# Reshaping an antibody Fv against ParE from Desulfomicrobium

A loop phenylalanine is the landmark of this site on ParE, a plasmid stabilization system protein from Desulfomicrobium. In the starting model, both chains of the antibody Fv gather around its ring. Every structure and binding effect here is computed, with none measured.

Target sequence: MLSIKWTPPARQDILEAAKHALEEDPAKAAKLAATIFKAVEQLALFPGSAPPGRIEGTRQLNLPKLPFVIVYKIGFTELHILRILHNSRHPGHQNVP

Starting Fv: VH: QVQLQQSRAELARPGASVKMSCKASGYTFTNYFIQWVKQRPGQALEWIGYIYPSDGYTKNNQKFKDKATLTADKSSSTAYMQLSSLTSDDSAVYYCARSFSHNDYWGQGTTLTVSS VL: DIVLTQSPAILSVTPGDSVSLSCRASQSIMIFLHWYQQRSHESPRLLITYATTRASGIPSRFSGNGSGTDFTLNINSVETEDFGMYFCQQNLYMPATFGGGTKLEIK

A model of the two together, with the target as the first chain:
């Protein structure tokens, strides 16, 4: 299995999303985190499953049931999670690190 | 130690369905995807799909979307594959597998023979 | 789907010989190419992952190289337990696909 490396911005992104969801409902926060972590595990199985992003060398996975995009990069033996972006807050321009 | 133990060989008639099992032990069953692979004699291996046992999420190779149904039972740590509308082309050995970085874990295979 | 083409289909050798097996991908799969061994009536066994990294417990006589579209599995000084089928497999893109295999047999 590819080693998964979370960048500091990506860790902050998921923390902020989880805090917002927690304020609404603790179950929503847990479900959000679980869904994102499962999606990252799926990328570890098939790293090329998302289309190229706007920045050279990156890829973007749109989550089917959440308004979030995972921005990542395929390294030699590792998968770099660069950002977890909210679709409605960052249209078209949040595809950058 | 990680082990995937598959059900016994199956003999079936054309048009029937069979359901084979893959019992996992030696690890937390719900934390890893289980993949299924088909092998006909003298032919390349074919990836059928995978299941995530925690929530039952599946993804199938398009070739098998109407052929194979993947399920899992968390309480018994067992993954299942049901093959429907069997034809002679379904005669093969079927493997379940859990791949890991520098290791892989394969079941011993279940042989399916479809004959009239 | 990514097509993996293995050659030769059959390699007939004597124990002690060194051999190279080829796998070519229909488009770049970067380093996401894995090699499996399958002896008669056995499950596949992972030999090499990520084109070059030996799996746990695999003898050093097995090595892999390549990236992109051209990959090679080398077996230095074939031993009697090495006879069987060898498959390459890619997992960069879904669906995972396998090569047709190379049969390594005793001359």
């Amino acid at each position: 299995m590819l080693s998964i490396k979370w960048t500091p911005p990506a860790r902050q992104d998921i923390l902020e999303a989880a805090k917002h969801a927690l304020e609404e409902d603790p179950a929503k926060a847990a479900k959000l985190a679980a869904t994102i972590f499962k999606a990252v595990e799926q990328l570890a199985l098939f790293p090329g499953s998302a289309p190229p992003g706007r920045i050279e060398g990156t890829r973007q996975l749109n989550l089917p049931k959440l308004p979030f995009v995972i921005v990542y990069k395929i390294g030699f033996t590792e998968l770099h999670i660069l950002r977890i972006l909210h679709n409605s807050r960052h249209p078209g321009h949040q595809n950058v690190p | 130690q990680v082990q995937l133990q598959q059900s016994r060989a199956e003999l079936a008639r054309p048009g029937a369905s069979v359901k084979m099992s893959c019992k996992a032990s030696g690890y937390t069953f719900t934390n890893y995807f289980i993949q299924w692979v088909k092998q006909r004699p003298g032919q390349a291996l074919e990836w059928i799909g995978y299941i995530y046992p925690s929530d039952g999420y599946t993804k199938n190779n398009q070739k098998f979307k109407d052929k194979a149904t993947l399920t899992a039972d968390k309480s018994s740590s067992t993954a299942y594959m049901q093959l429907s509308s069997l034809t002679s082309d379904d005669s093969a050995v079927y493997y379940c597998a859990r791949s890991f970085s520098h290791n892989d874990y394969w079941g011993q295979g279940t042989t399916l023979t479809v004959s009239s | 789907d990514i097509v993996l083409t293995q050659s030769p289909a059959i390699l007939s050798v004597t124990p002690g010989d060194s051999v190279s097996l080829s796998c070519r991908a229909s488009q770049s799969i970067m380093i996401f190419l894995h090699w499996y061994q399958q002896r008669s009536h056995e499950s596949p066994r992972l030999l090499i992952t990520y084109a070059t990294t030996r799996a746990s417990g695999i003898p050093s006589r097995f090595s892999g190289n390549g990236s992109g579209t051209d990959f090679t599995l080398n077996i230095n000084s074939v031993e009697t337990e090495d006879f069987g089928m060898y498959f390459c497999q890619q997992n960069l893109y879904m669906p995972a696909t396998f090569g047709g295999g190379t049969k390594l047999e005793i001359k």

HC and LC mark the binder's heavy and light chains, numbered sequentially along each chain. That phenylalanine is target F46, with a helix carrying K38, E41, Q42 and L45 before it and P47 and G48 just after. Each step is compared with the working design, the best so far.

## Step 1: HC Y57N, HC S101F and LC L92T

These changes are predicted to destabilize the complex, so the starting design stays. Originally, HC Y57 rests against target Q42, HC S101 has no steady partner, and LC L92 covers target P47 and G48. The variant cannot be placed reliably. Shrinking the contacting side chains may cost packing, but no single change can be blamed.

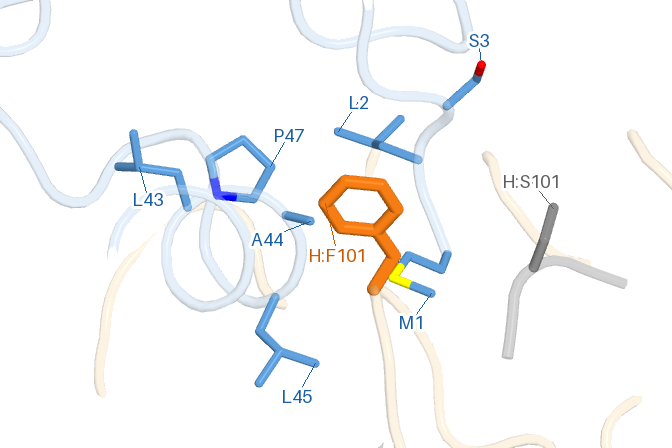
HC S101F, overlaid on the earlier pose near target M1, L2 and S3, with the old side chain gray, the new one orange and the target blue. Here and below, any dashes link polar atoms that lie close in one sampled model; the text counts only contacts that most of the models share.

## Step 2: LC I31T and LC N91F

The pair ranks lower and is dropped. LC I31 had touched target F76, while LC N91 lay against target F46 and hydrogen-bonded to the L45 backbone. Phenylalanine cannot make that bond and may crowd the spot, though without a dependable pose this is only a guess.

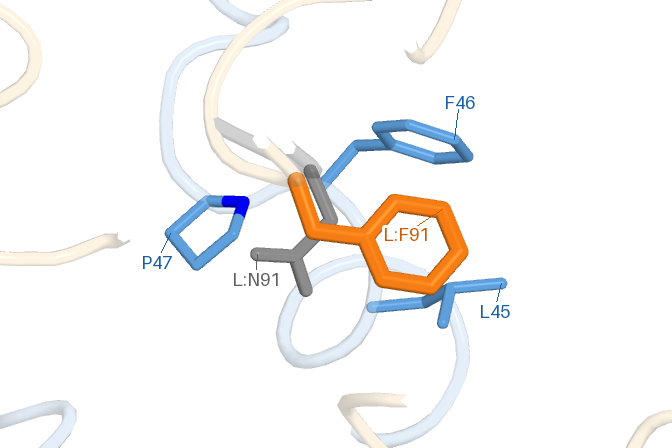
LC N91F beside target L45, F46 and P47.

## Step 3: HC Y52F, LC I31F and LC N91S

The ranking hardly moves, and the working design stays. HC F52 gives up target K38 and only grazes E41, and LC S91 loses the bond to the target L45 backbone. Meanwhile, LC F31 reaches target G75 as well as F76, and LC Y50 picks up T77. Gains may offset losses, and the L45 bond appears dispensable in this combination.

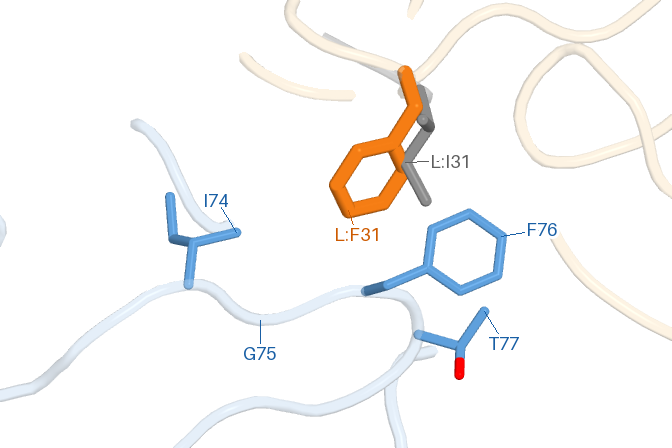
LC I31F with target G75, F76 and T77.

## Step 4: LC L92F, LC Y93H and LC M94Y

By the model, this variant is about as likely to bind, and it is not kept. LC F92 adds target I74 to leucine's contacts, LC H93 swaps packing for a hydrogen bond to the target G48 backbone, and LC Y94 stays against F46. The heavy chain gains some contacts but loses packing with target K38, E41 and Q42, which may cancel any benefit.

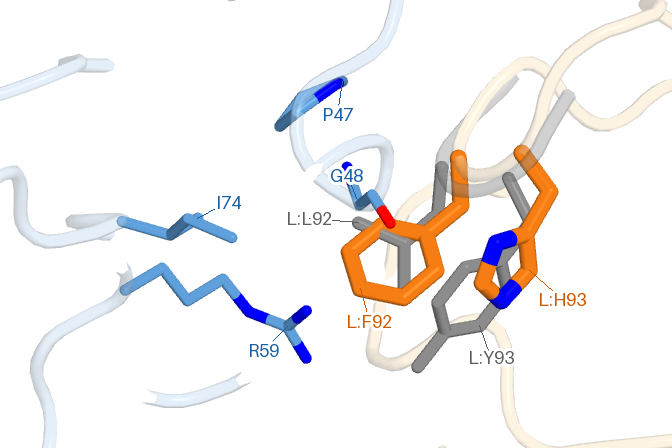
LC L92F and LC Y93H near target P47, G48 and I74.

## Step 5: LC P95F

The modelled interface deteriorates sharply, so proline stays. LC P95 only brushes target F46, yet the variant has no trustworthy pose. Proline at this position commonly sets the turn of CDR-L3, so it probably matters by holding its neighbours against the target.

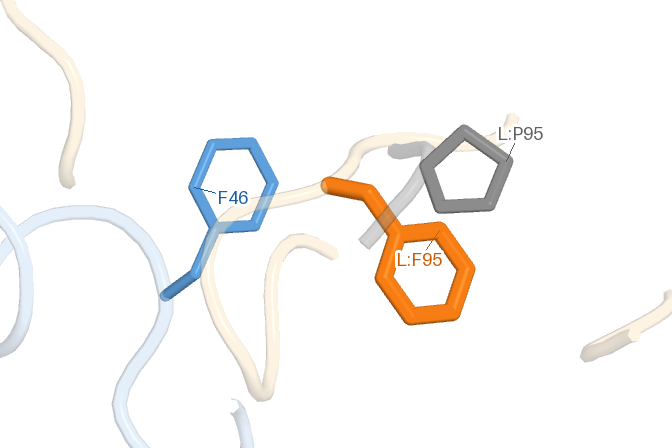
LC P95F, overlaid on the earlier pose beside target F46.

## Step 6: HC Y32H

This change is predicted to stabilize the complex and enters the working design. The tyrosine had no steady contact, whereas histidine hydrogen-bonds to target E41. Its shorter ring plausibly puts a donor where the carboxylate can accept it, and with no other change present, the substitution earns the credit.

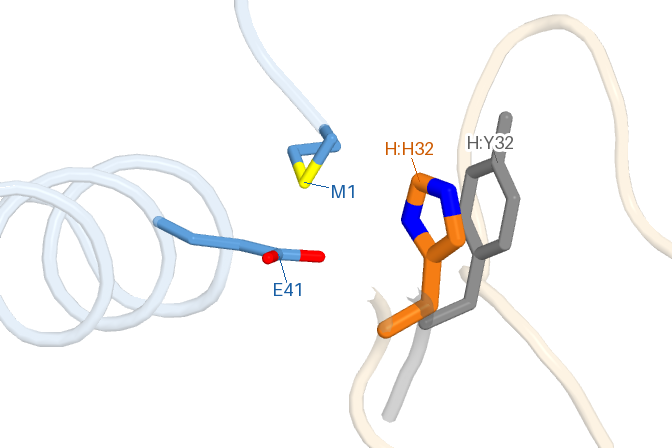
HC Y32H with target M1 and E41.

## Step 7: HC F100S and HC H102L

The variant ranks higher, and both changes carry forward. Neither old side chain had a lasting partner, and HC L102 still has none. HC S100 now bonds backbone to backbone with target M1, while HC S101 trades its M1 bond for contact with S3. The HC F33 backbone also bonds to target E41, and LC Y50 reaches T77. Removing the bulky ring may let CDR-H3 settle, though the two changes cannot be separated.

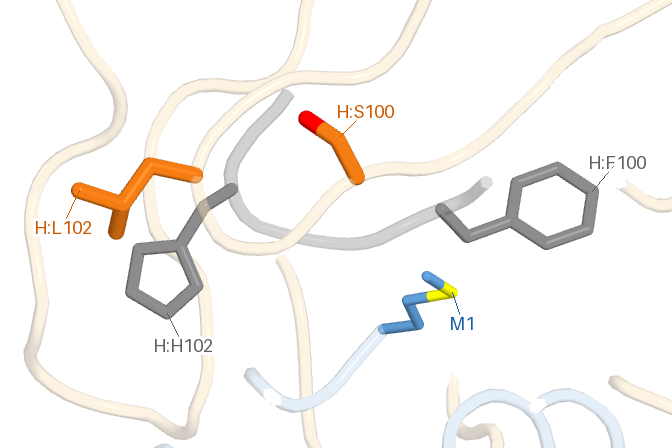
HC F100S and HC H102L near target M1, with the old binder overlaid on the new pose.

## Step 8: HC S100T

Predicted stability is essentially unchanged, so serine remains. Threonine makes the same backbone bond with target M1. That bond needs no side-chain atoms, which likely explains why an extra methyl matters so little.

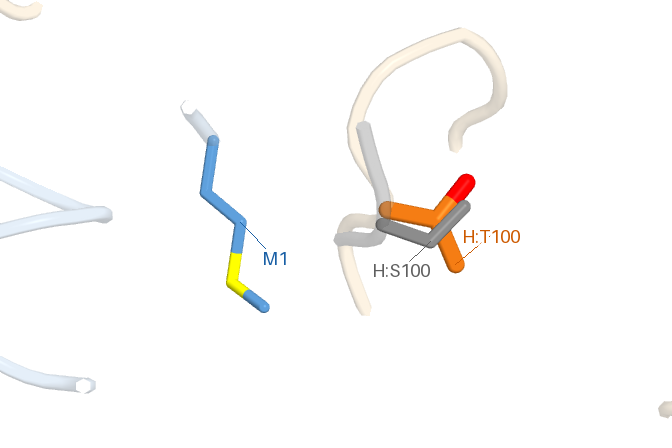
HC S100T next to target M1.

## Step 9: LC L92Y and LC M94P

This pair ranks level with the working design and is set aside. LC Y92 keeps the target G48 contacts and gains a hydrogen bond to R59, but lets go of P47. LC P94 meets target F46 as methionine did, and LC Y93 picks up S49. The new contacts bring no net gain here.

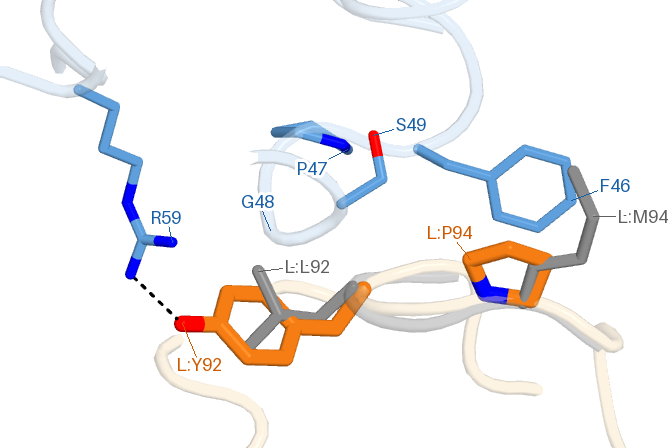
LC L92Y and LC M94P among target F46, P47, G48 and R59.

## Step 10: HC S100P and LC I31L

By the model, the variant is less likely to bind, and it is discarded. HC P100 keeps the backbone bond with target M1, and LC L31 still touches F76. Although LC M30 gains target I74, HC F33 loses its K38 packing and E41 bond, and HC S101 leaves S3. A rigid proline may shift the heavy-chain loops, but leucine could contribute too.

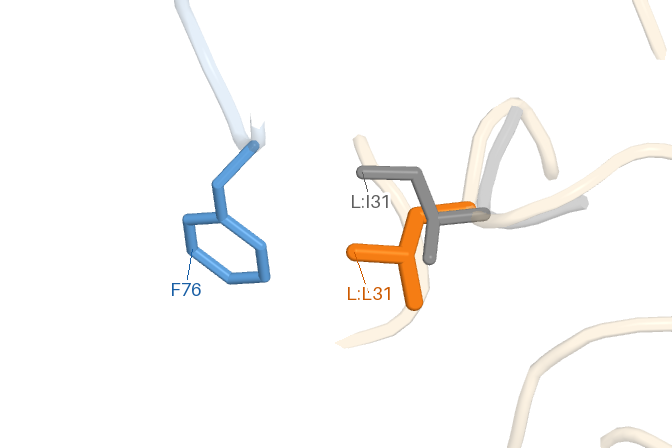
LC I31L against target F76.

## Step 11: LC F32I, LC L92Y and LC Y93T

The modelled interface improves, and this becomes the working design. LC I32 keeps only target P47, where phenylalanine also touched L2 and I74. LC Y92 again trades target P47 for a bond to R59, and LC T93 stays against G48. LC M30 gains target I74, and LC Y50 gains M1. Since L92Y brought no net gain in step 9, its smaller neighbours may be helping it fit.

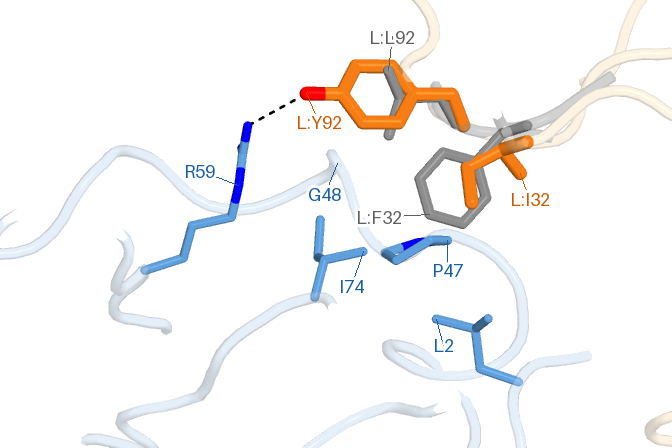
LC L92Y and LC F32I with target L2, P47, G48, R59 and I74.

## Step 12: HC Y57W and HC S101W

The two tryptophans rank lower and are rejected. HC Y57 had been hydrogen-bonding to target Q42, but W57 only skims K38 and Q42. HC W101 moves from target S3 to L2 and T77, while LC Y50 loses T77. The larger rings seem to displace existing contacts more than add to them.

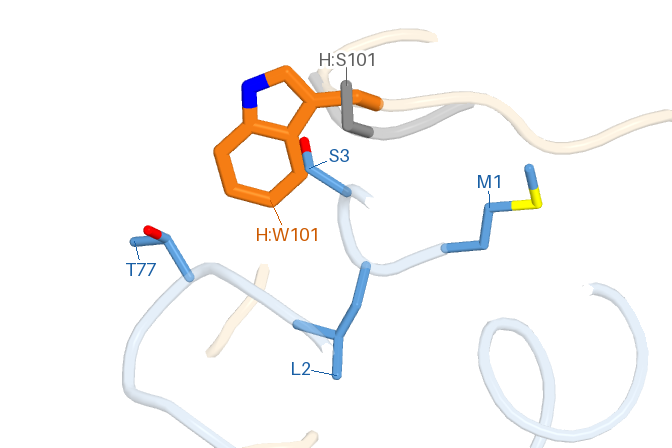
HC S101W near target L2, S3 and T77.

## Step 13: HC H32K and HC F33E

These changes are predicted to destabilize the complex and are not carried forward. HC K32 loses histidine's bond to target E41 despite its complementary charge. HC F33 had spanned target K38, E41, Q42 and L45, whereas glutamate retains only L45. Bonds from HC Y50 to target Q42 and from HC S99 and S100 to M1 also disappear. Flexible, charged side chains seem poor substitutes for this pair of rings.

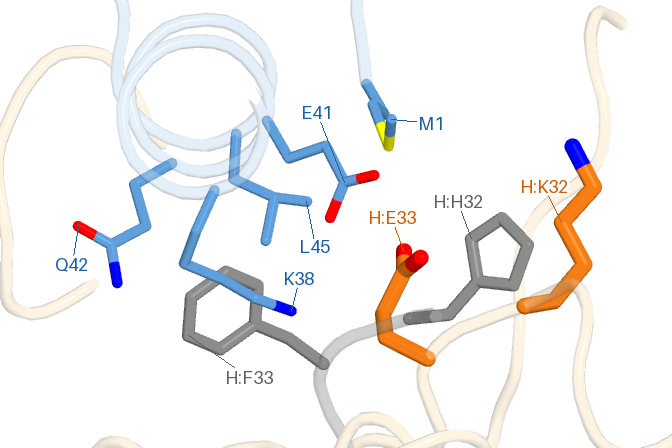
HC F33E and HC H32K facing target K38, E41, Q42 and L45.

## Step 14: LC Y92T

Threonine ranks lower, so tyrosine stays. The backbone bond with target G48 survives, but the G48 packing and the R59 bond go, and contacts around target M1 rearrange. This lone change suggests that the side chain matters, with threonine too short to cover the loop or reach the arginine.

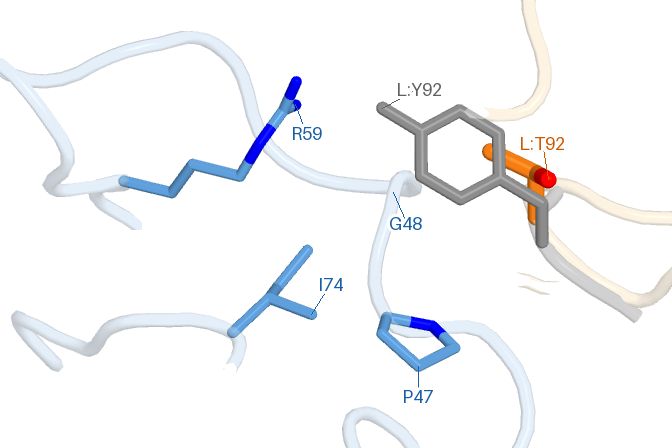
LC Y92T near target P47, G48 and R59.

## Step 15: LC I31N and LC M94P

By the model, this variant is more likely to bind, and both changes join the working design. LC N31 keeps isoleucine's contact with target F76 and adds a hydrogen bond to its backbone. LC P94 replaces methionine against target F46. The amide is the more visible explanation, but proline may also help by stiffening CDR-L3.

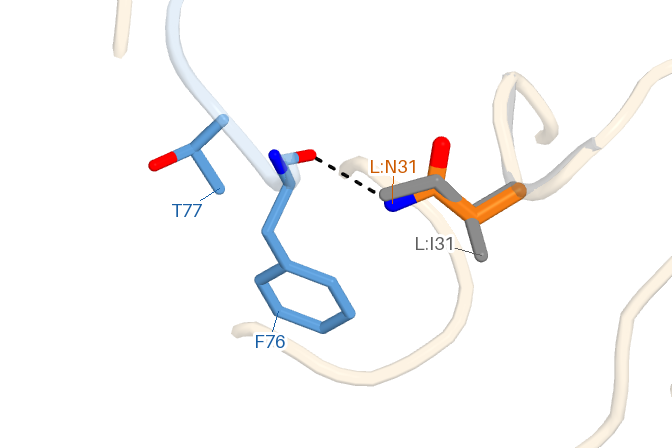
LC I31N beside target F76 and T77.

## Step 16: HC N31L and LC T52S

The modelled interface is no better or worse, and neither change is kept. Before and after, HC position 31 just grazes target E41, and LC position 52 just grazes F76. Both probably lie too far out on the rim to matter much.

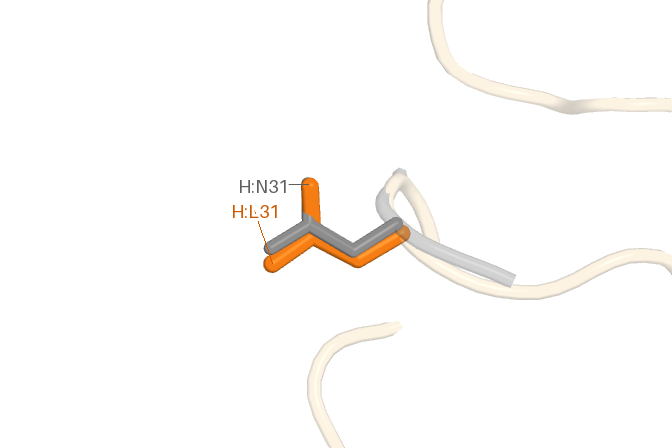
HC N31L, with no target residue close enough to draw.

## Step 17: HC D55Y and LC Y92Q

The variant ranks far lower and is dropped. It removes the HC D55 carboxylate that pairs with target K38, along with the LC Y92 side chain that covers G48 and bonds to R59. No reliable pose emerges. Disturbing both chains' grip is a plausible cause, though each change's share is unknown.

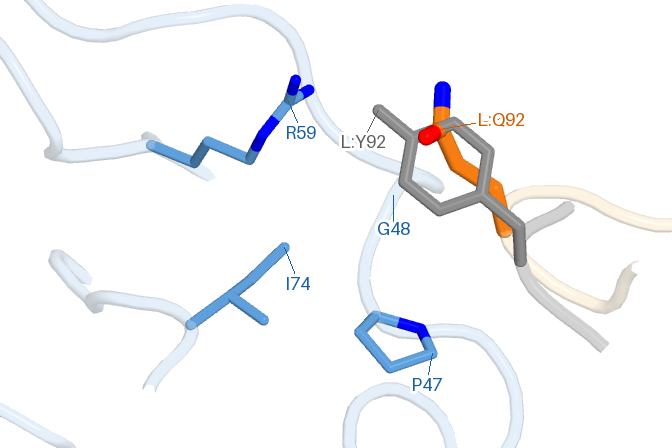
LC Y92Q near target P47, G48 and R59.

## Step 18: HC I34M

Predicted stability stays about the same, so isoleucine remains. Neither side chain steadily contacts the target. This position usually points into the antibody core, where a similar hydrophobic residue may fit equally well.

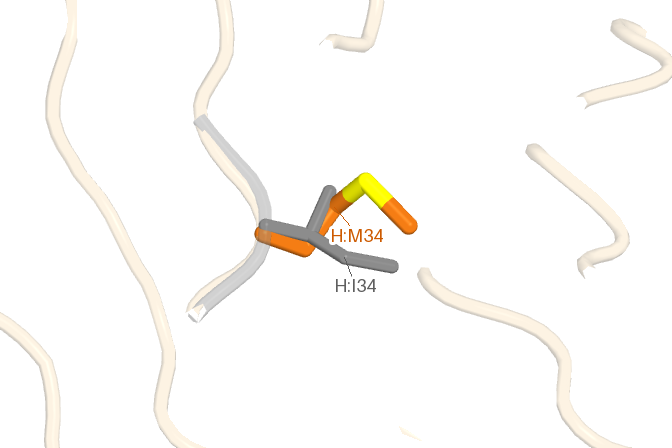
HC I34M, with no target residue within drawing range.

## The resulting design

The best design is the one from step 15, which ranks far higher than the start and has a confidently predicted interface. It carries HC Y32H, F100S and H102L, plus LC I31N, F32I, L92Y, Y93T and M94P.

Final Fv: VH: QVQLQQSRAELARPGASVKMSCKASGYTFTNHFIQWVKQRPGQALEWIGYIYPSDGYTKNNQKFKDKATLTADKSSSTAYMQLSSLTSDDSAVYYCARSSSLNDYWGQGTTLTVSS VL: DIVLTQSPAILSVTPGDSVSLSCRASQSIMNILHWYQQRSHESPRLLITYATTRASGIPSRFSGNGSGTDFTLNINSVETEDFGMYFCQQNYTPPATFGGGTKLEIK

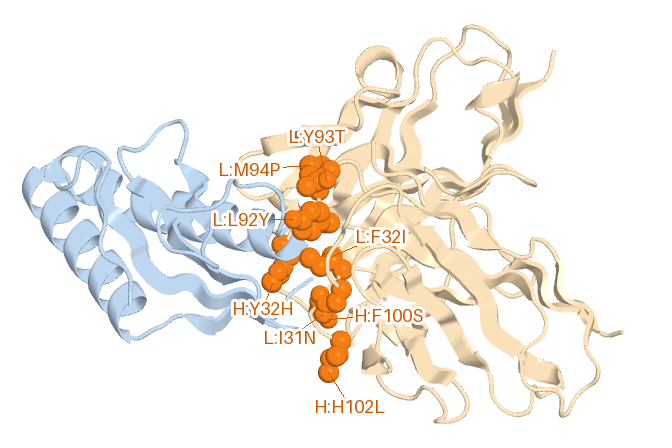
The final complex, with the target pale blue, the binder pale orange and side chains that differ from the start as orange spheres.

## What this target wants from a binder

The predictions favor a largely nonpolar enclosure for target F46, built from HC W47 and Y50 and LC N91, P94 and A96, with LC P95 apparently shaping the loop. Along the target helix, they favor an aromatic at HC 33, histidine at HC 32 for E41, and an acid at HC 55 for K38. Of those three, only the histidine is tested alone.

Around that centre, the preferred designs bond to exposed target backbone. Small serine or threonine at HC 100 suits target M1, LC Y50 engages M1 and L2, and asparagine at LC 31 reaches F76. Tyrosine at LC 92 bridges target G48 and R59, and fares best alongside the smaller LC I32 and T93.

The model argues against replacing LC P95 with phenylalanine or shortening LC Y92 to threonine. With less certainty, since these changes come in groups, it also disfavors large aromatics at HC 101 or LC 91, proline at HC 100, lysine and glutamate at HC 32 and 33, and losing the acid at HC 55.